# A nanobody against Immunity protein 22, side chain by side chain

The target, Immunity protein 22 from Bacillaceae (possibly one domain of it): MEQIGYVSLWIGKFSTSEELEKYLLVAYTEDGDAVPSQFEKDFKVDYFDEDFSEAHYANQDMRKLSHLLEGCSYDDVVIPNFVEKYREYLPDGFNSMILIYDFQHNKKSDNEIKGVKYLGSIRYE

The starting nanobody: QVQLQESGGGSVQAGGSLKLSCAASGRTVRLKAIGWFRQAPGQDREFVATILWFGGTKYADSVKGRFTISRDNAKNTGYLQMNSLKPEDTAVYYCAANVLGVPRYEADYDYWGQGTQVTVSS

Predicted starting complex, target first:
Amino acid sequence: MEQIGYVSLWIGKFSTSEELEKYLLVAYTEDGDAVPSQFEKDFKVDYFDEDFSEAHYANQDMRKLSHLLEGCSYDDVVIPNFVEKYREYLPDGFNSMILIYDFQHNKKSDNEIKGVKYLGSIRYE
Amino acid sequence: QVQLQESGGGSVQAGGSLKLSCAASGRTVRLKAIGWFRQAPGQDREFVATILWFGGTKYADSVKGRFTISRDNAKNTGYLQMNSLKPEDTAVYYCAANVLGVPRYEADYDYWGQGTQVTVSS
Repeated sequence: MEQIGYVSLWIGKFSTSEELEKYLLVAYTEDGDAVPSQFEKDFKVDYFDEDFSEAHYANQDMRKLSHLLEGCSYDDVVIPNFVEKYREYLPDGFNSMILIYDFQHNKKSDNEIKGVKYLGSIRYE
Repeated sequence: QVQLQESGGGSVQAGGSLKLSCAASGRTVRLKAIGWFRQAPGQDREFVATILWFGGTKYADSVKGRFTISRDNAKNTGYLQMNSLKPEDTAVYYCAANVLGVPRYEADYDYWGQGTQVTVSS
């Protein structure tokens, strides 16, 4: 849910950047109603502002969280805060990340859903 | 499909200024990052600048302090203000866009414009 000054992070396993795009795609009905993305369905994210999301697909498995997050908005704060609160080293196979700014996801499980896992939230402002 | 169209190119004397625009049209996908690249004859295409949705920017060292990238998210449009232009800035300038939000390499940009010529005379 919206929480100004927080950012939430998922890590993921995707074969292509196009797969990640499709996973995050919000479609619209003829009446203009949003159809939730598969990401929103999997993690039961009721609403977030797509303008506040950032994602990256690396064309290789990433060993370090800091490298996976390089170049995101506010990365001079986001990277150290995630690395400090969570582990630097990623499990095998992860090559993608999804950030939602001004949003704090209600952490639940360590469960991986279709190769995507919620890591956590940190304060960036 | 997203279409990118550059405008604002042209000829200018050294020391002059130009402002390039990159207008996006097509479907409603948001351009999370907008970048500018340039290619001079006989050279590889090189990075110039990028701007993220929230306004974070990066510049090639060769243009820092002279070029300013900006965007108008409501118009889905990016801009490159080029000041203190030098003959070595002569190139075709390409607008590019990424829809995921954090491009690191040229290959991460999903959409490209056709390019606009910038010529800087001594």

The site on the target centered on a strand running from Ser53 to Tyr57. Around it lay an acidic loop carrying Glu50 and Asp51, a helix bearing Leu20 and Glu21, and a stretch of helix and loop from His67 to Asp75. The nanobody's CDR1 and CDR2 loops met the acidic loop, while CDR3 paired its backbone with the strand. Residues are numbered sequentially along each chain, not by an antibody scheme.

Every structure and outcome here came from computation, and no affinity was measured. Each mutant was built from, and compared with, the best design up to that point, called the reference.

## CDR3 along the strand and helix

Gly101Arg replaced a binder glycine that only grazed the target's Glu54 and Ala55. Given this substitution, the model expected greatly diminished binding. No reliable pose emerged, perhaps because a long side chain could not fit so close to the strand.

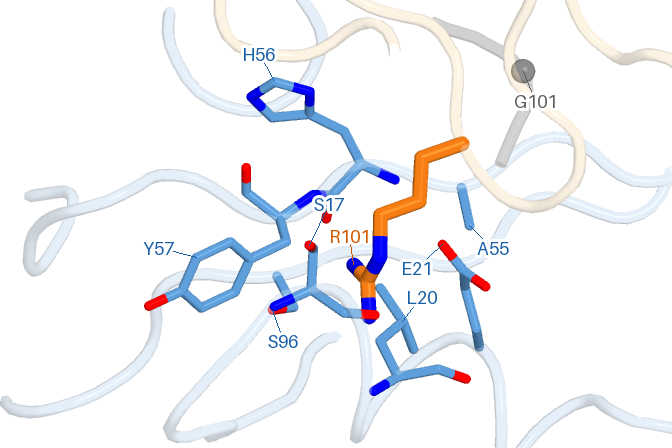
Gly101Arg overlaid on the reference pose, with the old residue in gray, the new in orange and target residues, including Ala55, His56 and Tyr57, in blue. Throughout, dashed lines are the polar contacts of just the one model drawn; the discussion ignores those that don't recur across predictions.

Leu100Trp + Arg104Lys changed two CDR3 residues. The leucine had packed against the target's Leu20, Glu21 and Ala55 and paired backbones with Ala55. The arginine had rested on target His56 and Glu70, hydrogen bonding to the backbone of His67, Leu68 and Glu70. The pair was predicted to be favorable for binding and became the reference.

Binder Trp100 lay against target Ser17, Leu20 and Glu21, giving up Ala55, while binder Lys104 kept the arginine's hydrogen bonds and touched target His56 and Leu68. Elsewhere, some packing was lost, but binder Trp53 gained a hydrogen bond to target Asp51, and binder Phe54 reached target Tyr74 and Tyr124. The broad indole may have covered the helix better, though neither substitution was tested alone.

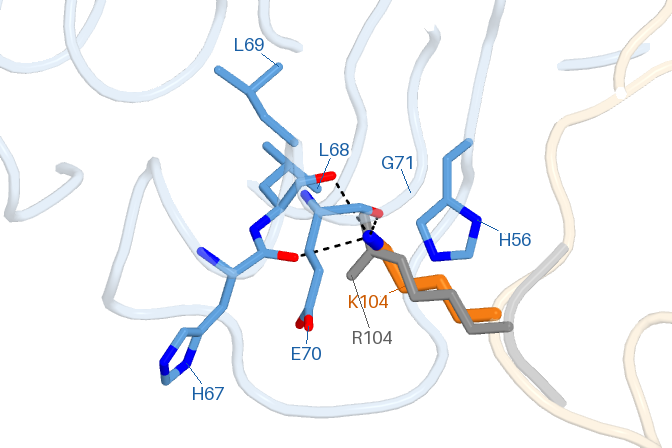
Arg104Lys beside target His56, His67, Leu68 and Glu70.

## The Cys72 loop and the Leu20 helix

Leu52Gly removed a CDR2 side chain that sat against the target's Cys72. This variant lost a great deal of predicted affinity and could not be placed with confidence. Glycine probably both erased a hydrophobic contact and loosened the binder's loop.

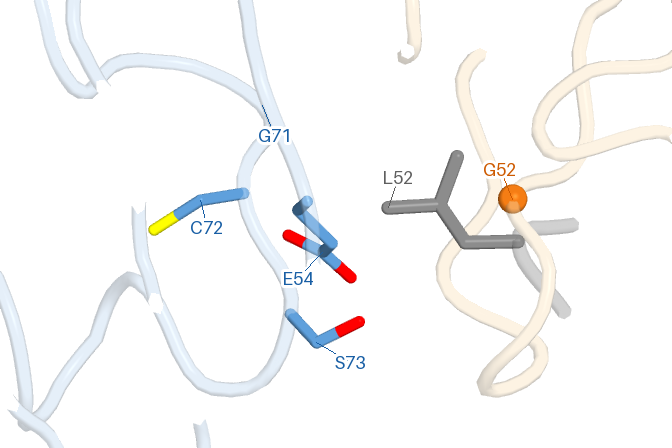
Leu52Gly facing target Gly71, Cys72 and Ser73.

Trp100Tyr put a different aromatic in place of the indole covering target Ser17, Leu20 and Glu21. Modelled recognition of the target was far poorer than in the reference, with no dependable pose. Since leucine had been tolerated here, smaller size alone was an unlikely cause. Tyrosine's shape or polar hydroxyl may have suited the patch badly.

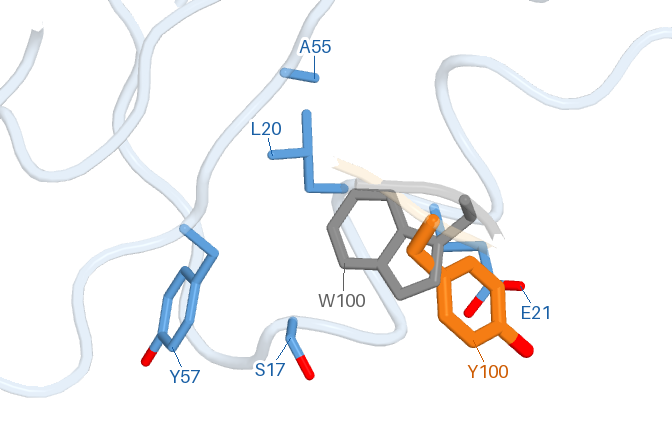
Trp100Tyr overlaid on the reference pose, near target Ser17, Leu20 and Glu21.

Gly55Val added a branched side chain where CDR2 had just brushed target Ser73. For binding to the target, it was computed to be detrimental. The valine did reach target Tyr74, and the binder gained packing on target Ser73 and Ala55, but its Phe54 left target Tyr124. These contacts did not explain the decline; the loop may have needed a backbone shape that comes more easily to glycine.

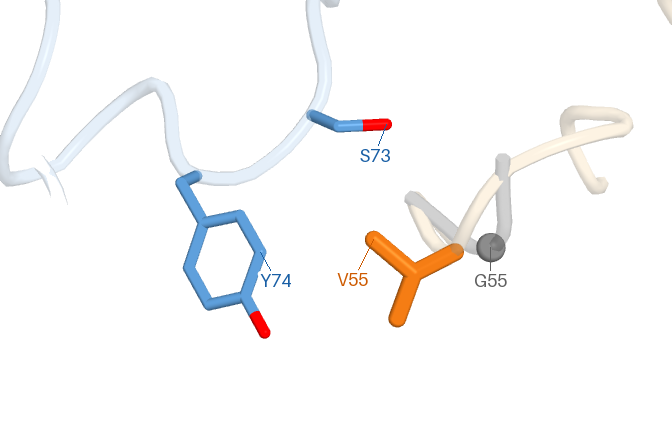
Gly55Val next to target Ser73 and Tyr74.

## The acidic loop and the aromatic patch

In Arg30Lys + Asp108Leu, the original arginine had formed salt bridges with target Glu50 and Asp51, while the aspartate had made only glancing contact with target His56. The model expected much weaker binding and offered no trustworthy pose. Lysine kept the positive charge, so swapping aspartate for a hydrophobic residue was chemically the larger change, but this mutant could not separate the two effects.

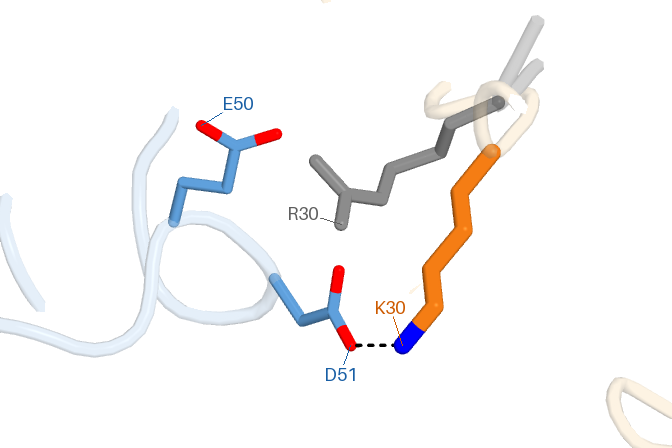
Arg30Lys opposite target Glu50 and Asp51.

Phe54Trp + Lys104Gly enlarged a ring nestled among the target's Phe52, Tyr74, Tyr101 and Tyr124. It also removed the lysine that touched target His56 and bonded to the backbone of His67, Leu68 and Glu70. The combination was predicted to be strongly unfavorable, and its pose was uncertain. Crowding among the aromatics, loss of the lysine's hydrogen bonds, or both could have been responsible.

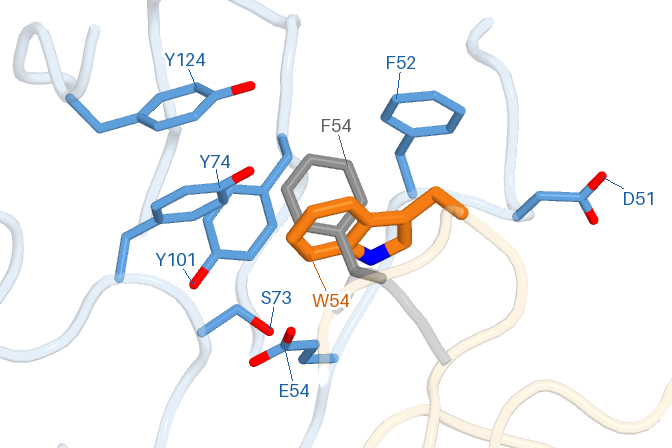
Phe54Trp among target Phe52, Tyr74, Tyr101 and Tyr124.

Phe54Ile + Val102Pro replaced the same ring, along with a valine that packed against target Glu54 and Ala55 and used its backbone to hydrogen bond with Ala55 and His56. The variant's computed affinity fell sharply, and no convincing complex formed. Proline lacks the backbone NH used in strand pairing, which made it a plausible cause, although isoleucine's branching may also have mattered.

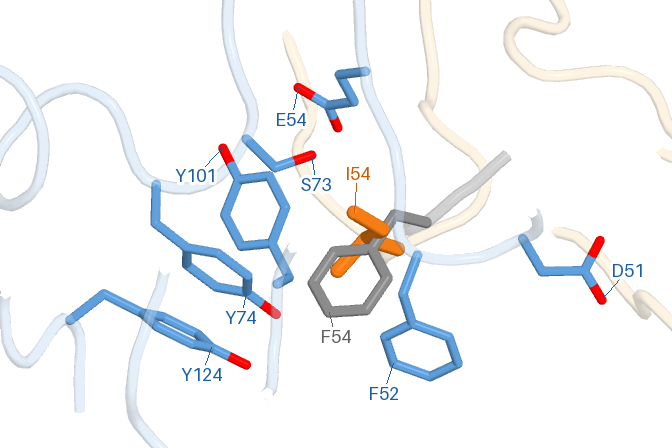
Phe54Ile with target Phe52, Ser73, Tyr74 and Tyr101.

## CDR3 at the helix and the rim

Trp100Gln put a flexible, polar amide where the indole had met target Ser17, Leu20 and Glu21. Predicted recognition was poorer than in the reference. The nanobody adopted a different pose, in which its Gln100 packed against target Tyr74 and made a backbone hydrogen bond with it. Together with the leucine and tyrosine results, this suggested that holding the helix took a largely hydrophobic side chain.

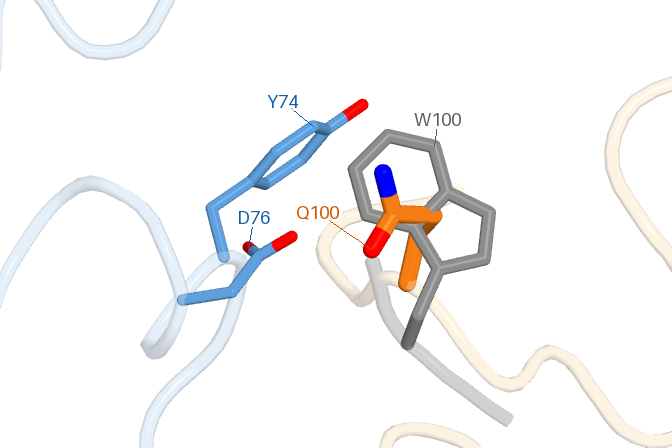
Trp100Gln near target Tyr74 and Asp76, with the reference binder overlaid on the mutant's pose.

Tyr105Val altered a binder residue that had no lasting contact with the target. For modelled binding it was about neutral, and it was not kept. Valine made no steady contact either, which probably explained the indifference. A salt bridge appeared between binder Lys58 and target Asp75 without evident benefit.

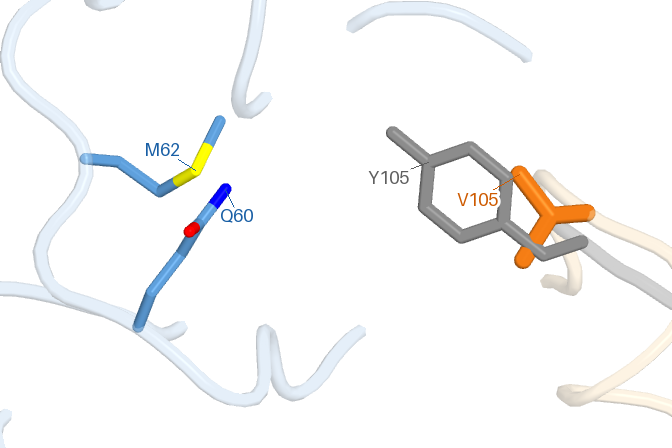
Tyr105Val with target Gln60 and Met62.

## CDR1 and CDR2 around target Glu50 to Ser53

Arg30Pro took away the side chain that formed salt bridges with target Glu50 and Asp51. Given this substitution, the model expected diminished binding. Proline found no stable partner, and CDR3 lost packing on target Ser17 and Ala55, although binder Lys58 again paired with target Asp75. Losing a positive charge beside the acidic loop was the simplest explanation, with backbone stiffening another possibility.

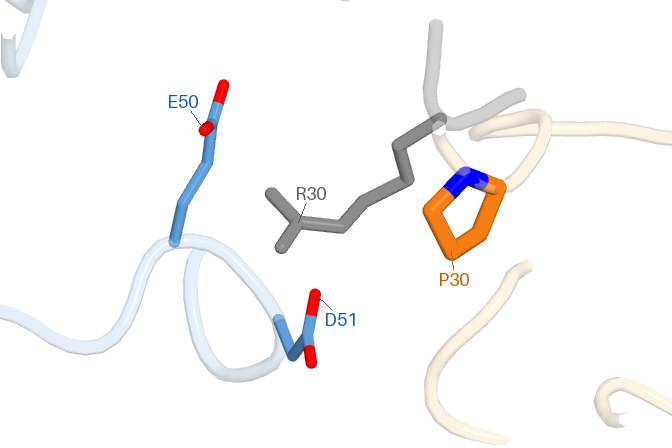
Arg30Pro beside target Glu50 and Asp51.

Phe54Leu trimmed the residue lying against target Phe52, Tyr74, Tyr101 and Tyr124. It was predicted to be favorable for binding, and this mutant became the reference.

Leucine kept target Phe52 and Tyr101, released the other tyrosines and picked up Ser73. Binder Lys58 bridged to target Asp75 and binder Trp100 hydrogen bonded to target Glu21, while a backbone hydrogen bond to target Ser73 and packing on Ala55 disappeared. The aromatic patch evidently did not require an aromatic partner, and a smaller hydrophobic group may have let CDR2 settle more comfortably.

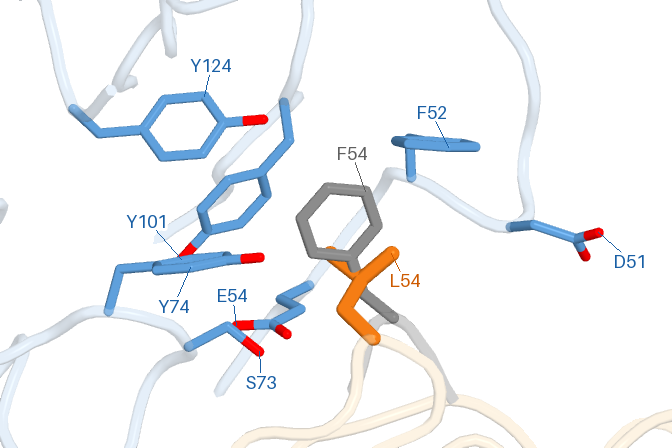
Phe54Leu among target Phe52, Ser73, Tyr74, Tyr101 and Tyr124.

Lys32Glu + Gly56Asn reversed the charge of a lysine that hydrogen bonded to target Ser53 and to the backbone of Glu50 and Ser53. It also replaced a glycine that skimmed target Ser73. The variant lost much of its predicted affinity and had no well-defined pose. Glutamate cannot normally donate hydrogen bonds to backbone carbonyls and would probably be repelled by the acidic loop, but the asparagine's share remained unknown.

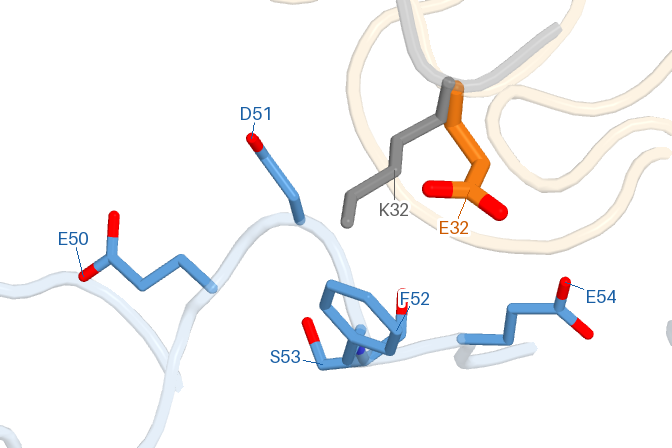
Lys32Glu overlaid on the reference pose, near target Glu50, Asp51 and Ser53.

## CDR2 along target Gly71 to Asp75

Leu52Val shortened the side chain resting on target Cys72 by a single carbon. In this variant, computed recognition was far poorer than in the reference. Valine only just reached target Glu54, Gly71 and Ser73. Binder Lys58 switched from target Asp75 to Glu70, and binder Arg30 lost its salt bridge to target Glu50. As with glycine earlier, the likely problem was too little reach to pack against the cysteine.

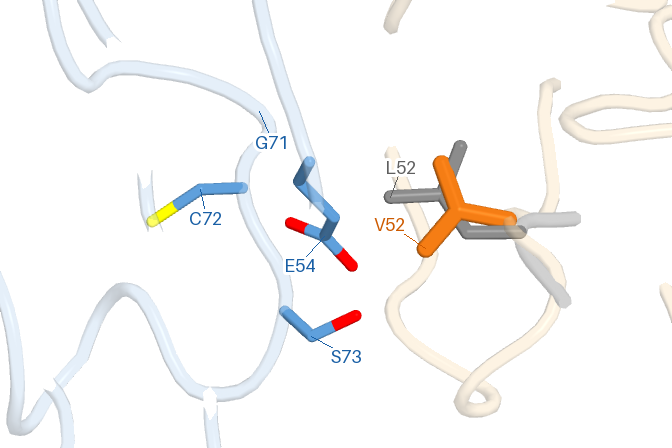
Leu52Val facing target Glu54, Gly71, Cys72 and Ser73.

Gly56Tyr placed a large ring where the binder had scarcely touched target Ser73. For binding to the target, it was predicted to be beneficial, and it was carried into the reference. The tyrosine lay across target Gly71, Cys72, Ser73 and Asp75 and hydrogen bonded to Asp75. Binder Leu54 let go of target Ser73, while binder Arg30 added packing on target Glu50. The ring probably helped by covering loop surface that glycine had left open, with a polar tip suited to the nearby carboxylate.

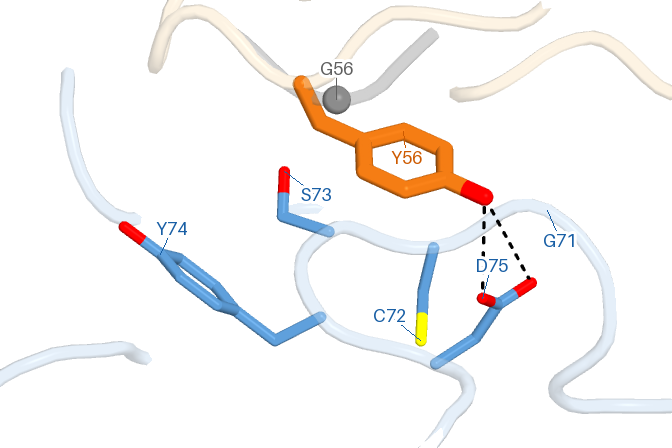
Gly56Tyr alongside target Gly71, Cys72, Ser73 and Asp75.

Thr57Ala changed the next binder residue, which had no persistent target contact. The model expected essentially unaltered binding, so the reference stayed. Alanine also stood clear of the target. Binder Tyr56 moved its hydrogen bond from target Asp75 to Asp76, and CDR2 added packing on target Ser73 and Tyr74, apparently an equally good arrangement.

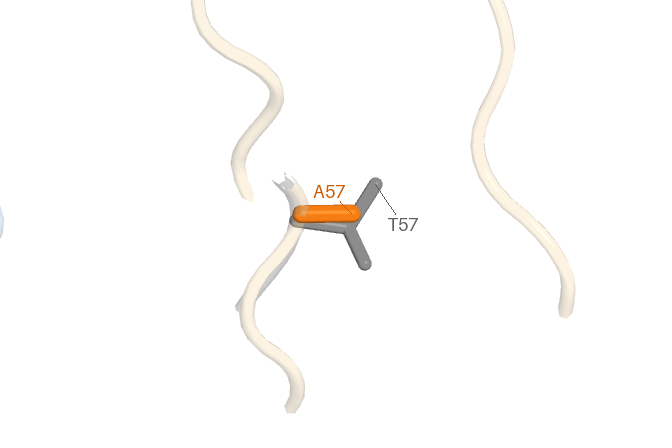
Thr57Ala, with no target residue near enough to be drawn.

## The strand and its flanking loops

In Arg30Lys + Val102Ile, the arginine had packed and formed salt bridges with target Glu50 and Asp51. The valine had touched target Glu54 while its backbone bonded to Ala55 and His56. The pair was roughly neutral for predicted binding and was not adopted.

Lysine held on to target Asp51 alone. Isoleucine preserved the backbone bonds and also reached target Cys72 and Met97, and binder Lys104 gained a hydrogen bond to the backbone of target Glu70. A small loss and a small gain may have cancelled, or both substitutions may have been harmless. Lysine's acceptability here also pointed toward Asp108Leu as the trouble in the earlier pairing.

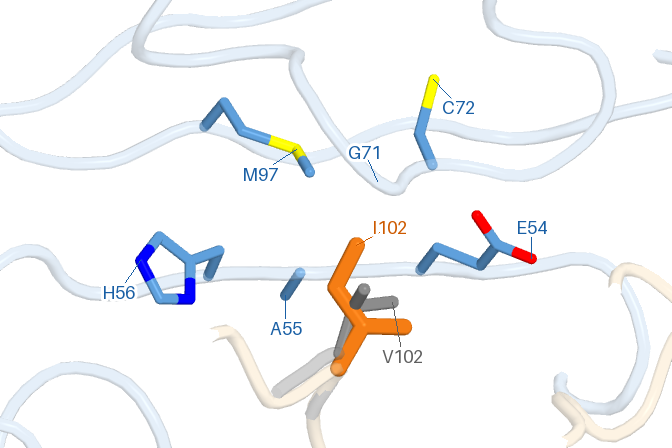
Val102Ile with target Glu54, Ala55, His56, Cys72 and Met97.

Arg30Tyr + Tyr56Glu replaced both the arginine paired with target Glu50 and Asp51 and the tyrosine spanning target Gly71 to Asp75. The variant suffered a large loss of modelled affinity and yielded no credible pose. It removed a positive charge beside one acidic region and put a negative charge in place of a ring beside another, so either substitution could have hurt.

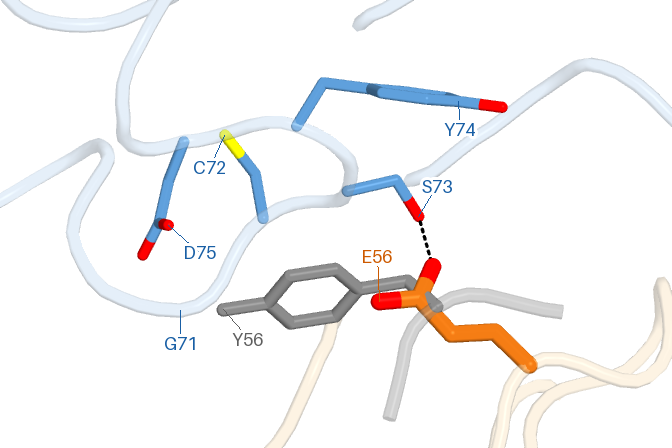
Tyr56Glu beside target Gly71, Cys72, Ser73 and Asp75.

## The whole interface

The best design carried Phe54Leu + Gly56Tyr + Leu100Trp + Arg104Lys. It was predicted to bind far better than the starting nanobody, and its interface was modelled with confidence.

Its sequence: QVQLQESGGGSVQAGGSLKLSCAASGRTVRLKAIGWFRQAPGQDREFVATILWLGYTKYADSVKGRFTISRDNAKNTGYLQMNSLKPEDTAVYYCAANVWGVPKYEADYDYWGQGTQVTVSS

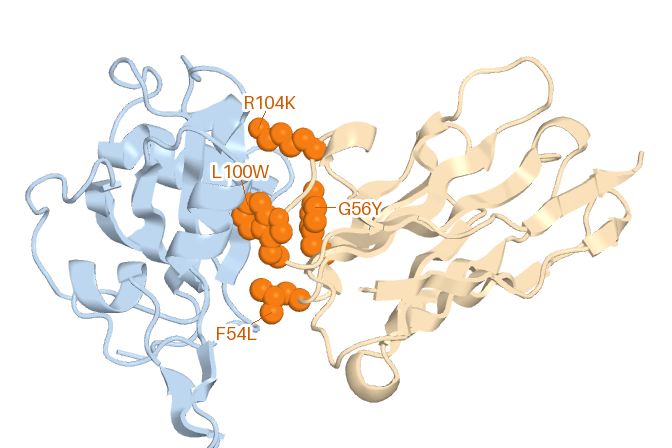
The final complex, with the target in pale blue, the binder in pale orange and side chains that differ from the start as orange spheres.

The predictions favored a binder that met the target's acidic loop with positive charge, through its Arg30 and Lys32, with its Trp53 bonding to target Asp51. In CDR2 they favored a close hydrophobic fit: Leu52 to reach target Cys72, Leu54 against target Phe52 and Tyr101, glycine at 55, and Tyr56 across the target loop leading to Asp75. In CDR3 they favored Trp100 on the helix, valine or isoleucine at 102 with its backbone paired to the strand, and a positive hydrogen bond donor such as Lys104 for the target backbone at His67 and Leu68. Binder positions 57 and 105 tolerated the smaller residues tried.

The predictions argued against shortening binder Leu52, replacing its Gly55 or Gly101 with bulky residues, and putting tyrosine or glutamine at 100 or proline at 30. With less certainty, because the evidence came from paired substitutions, they also disfavored acidic residues at binder positions 32 and 56, proline at 102, glycine at 104 and leucine at 108.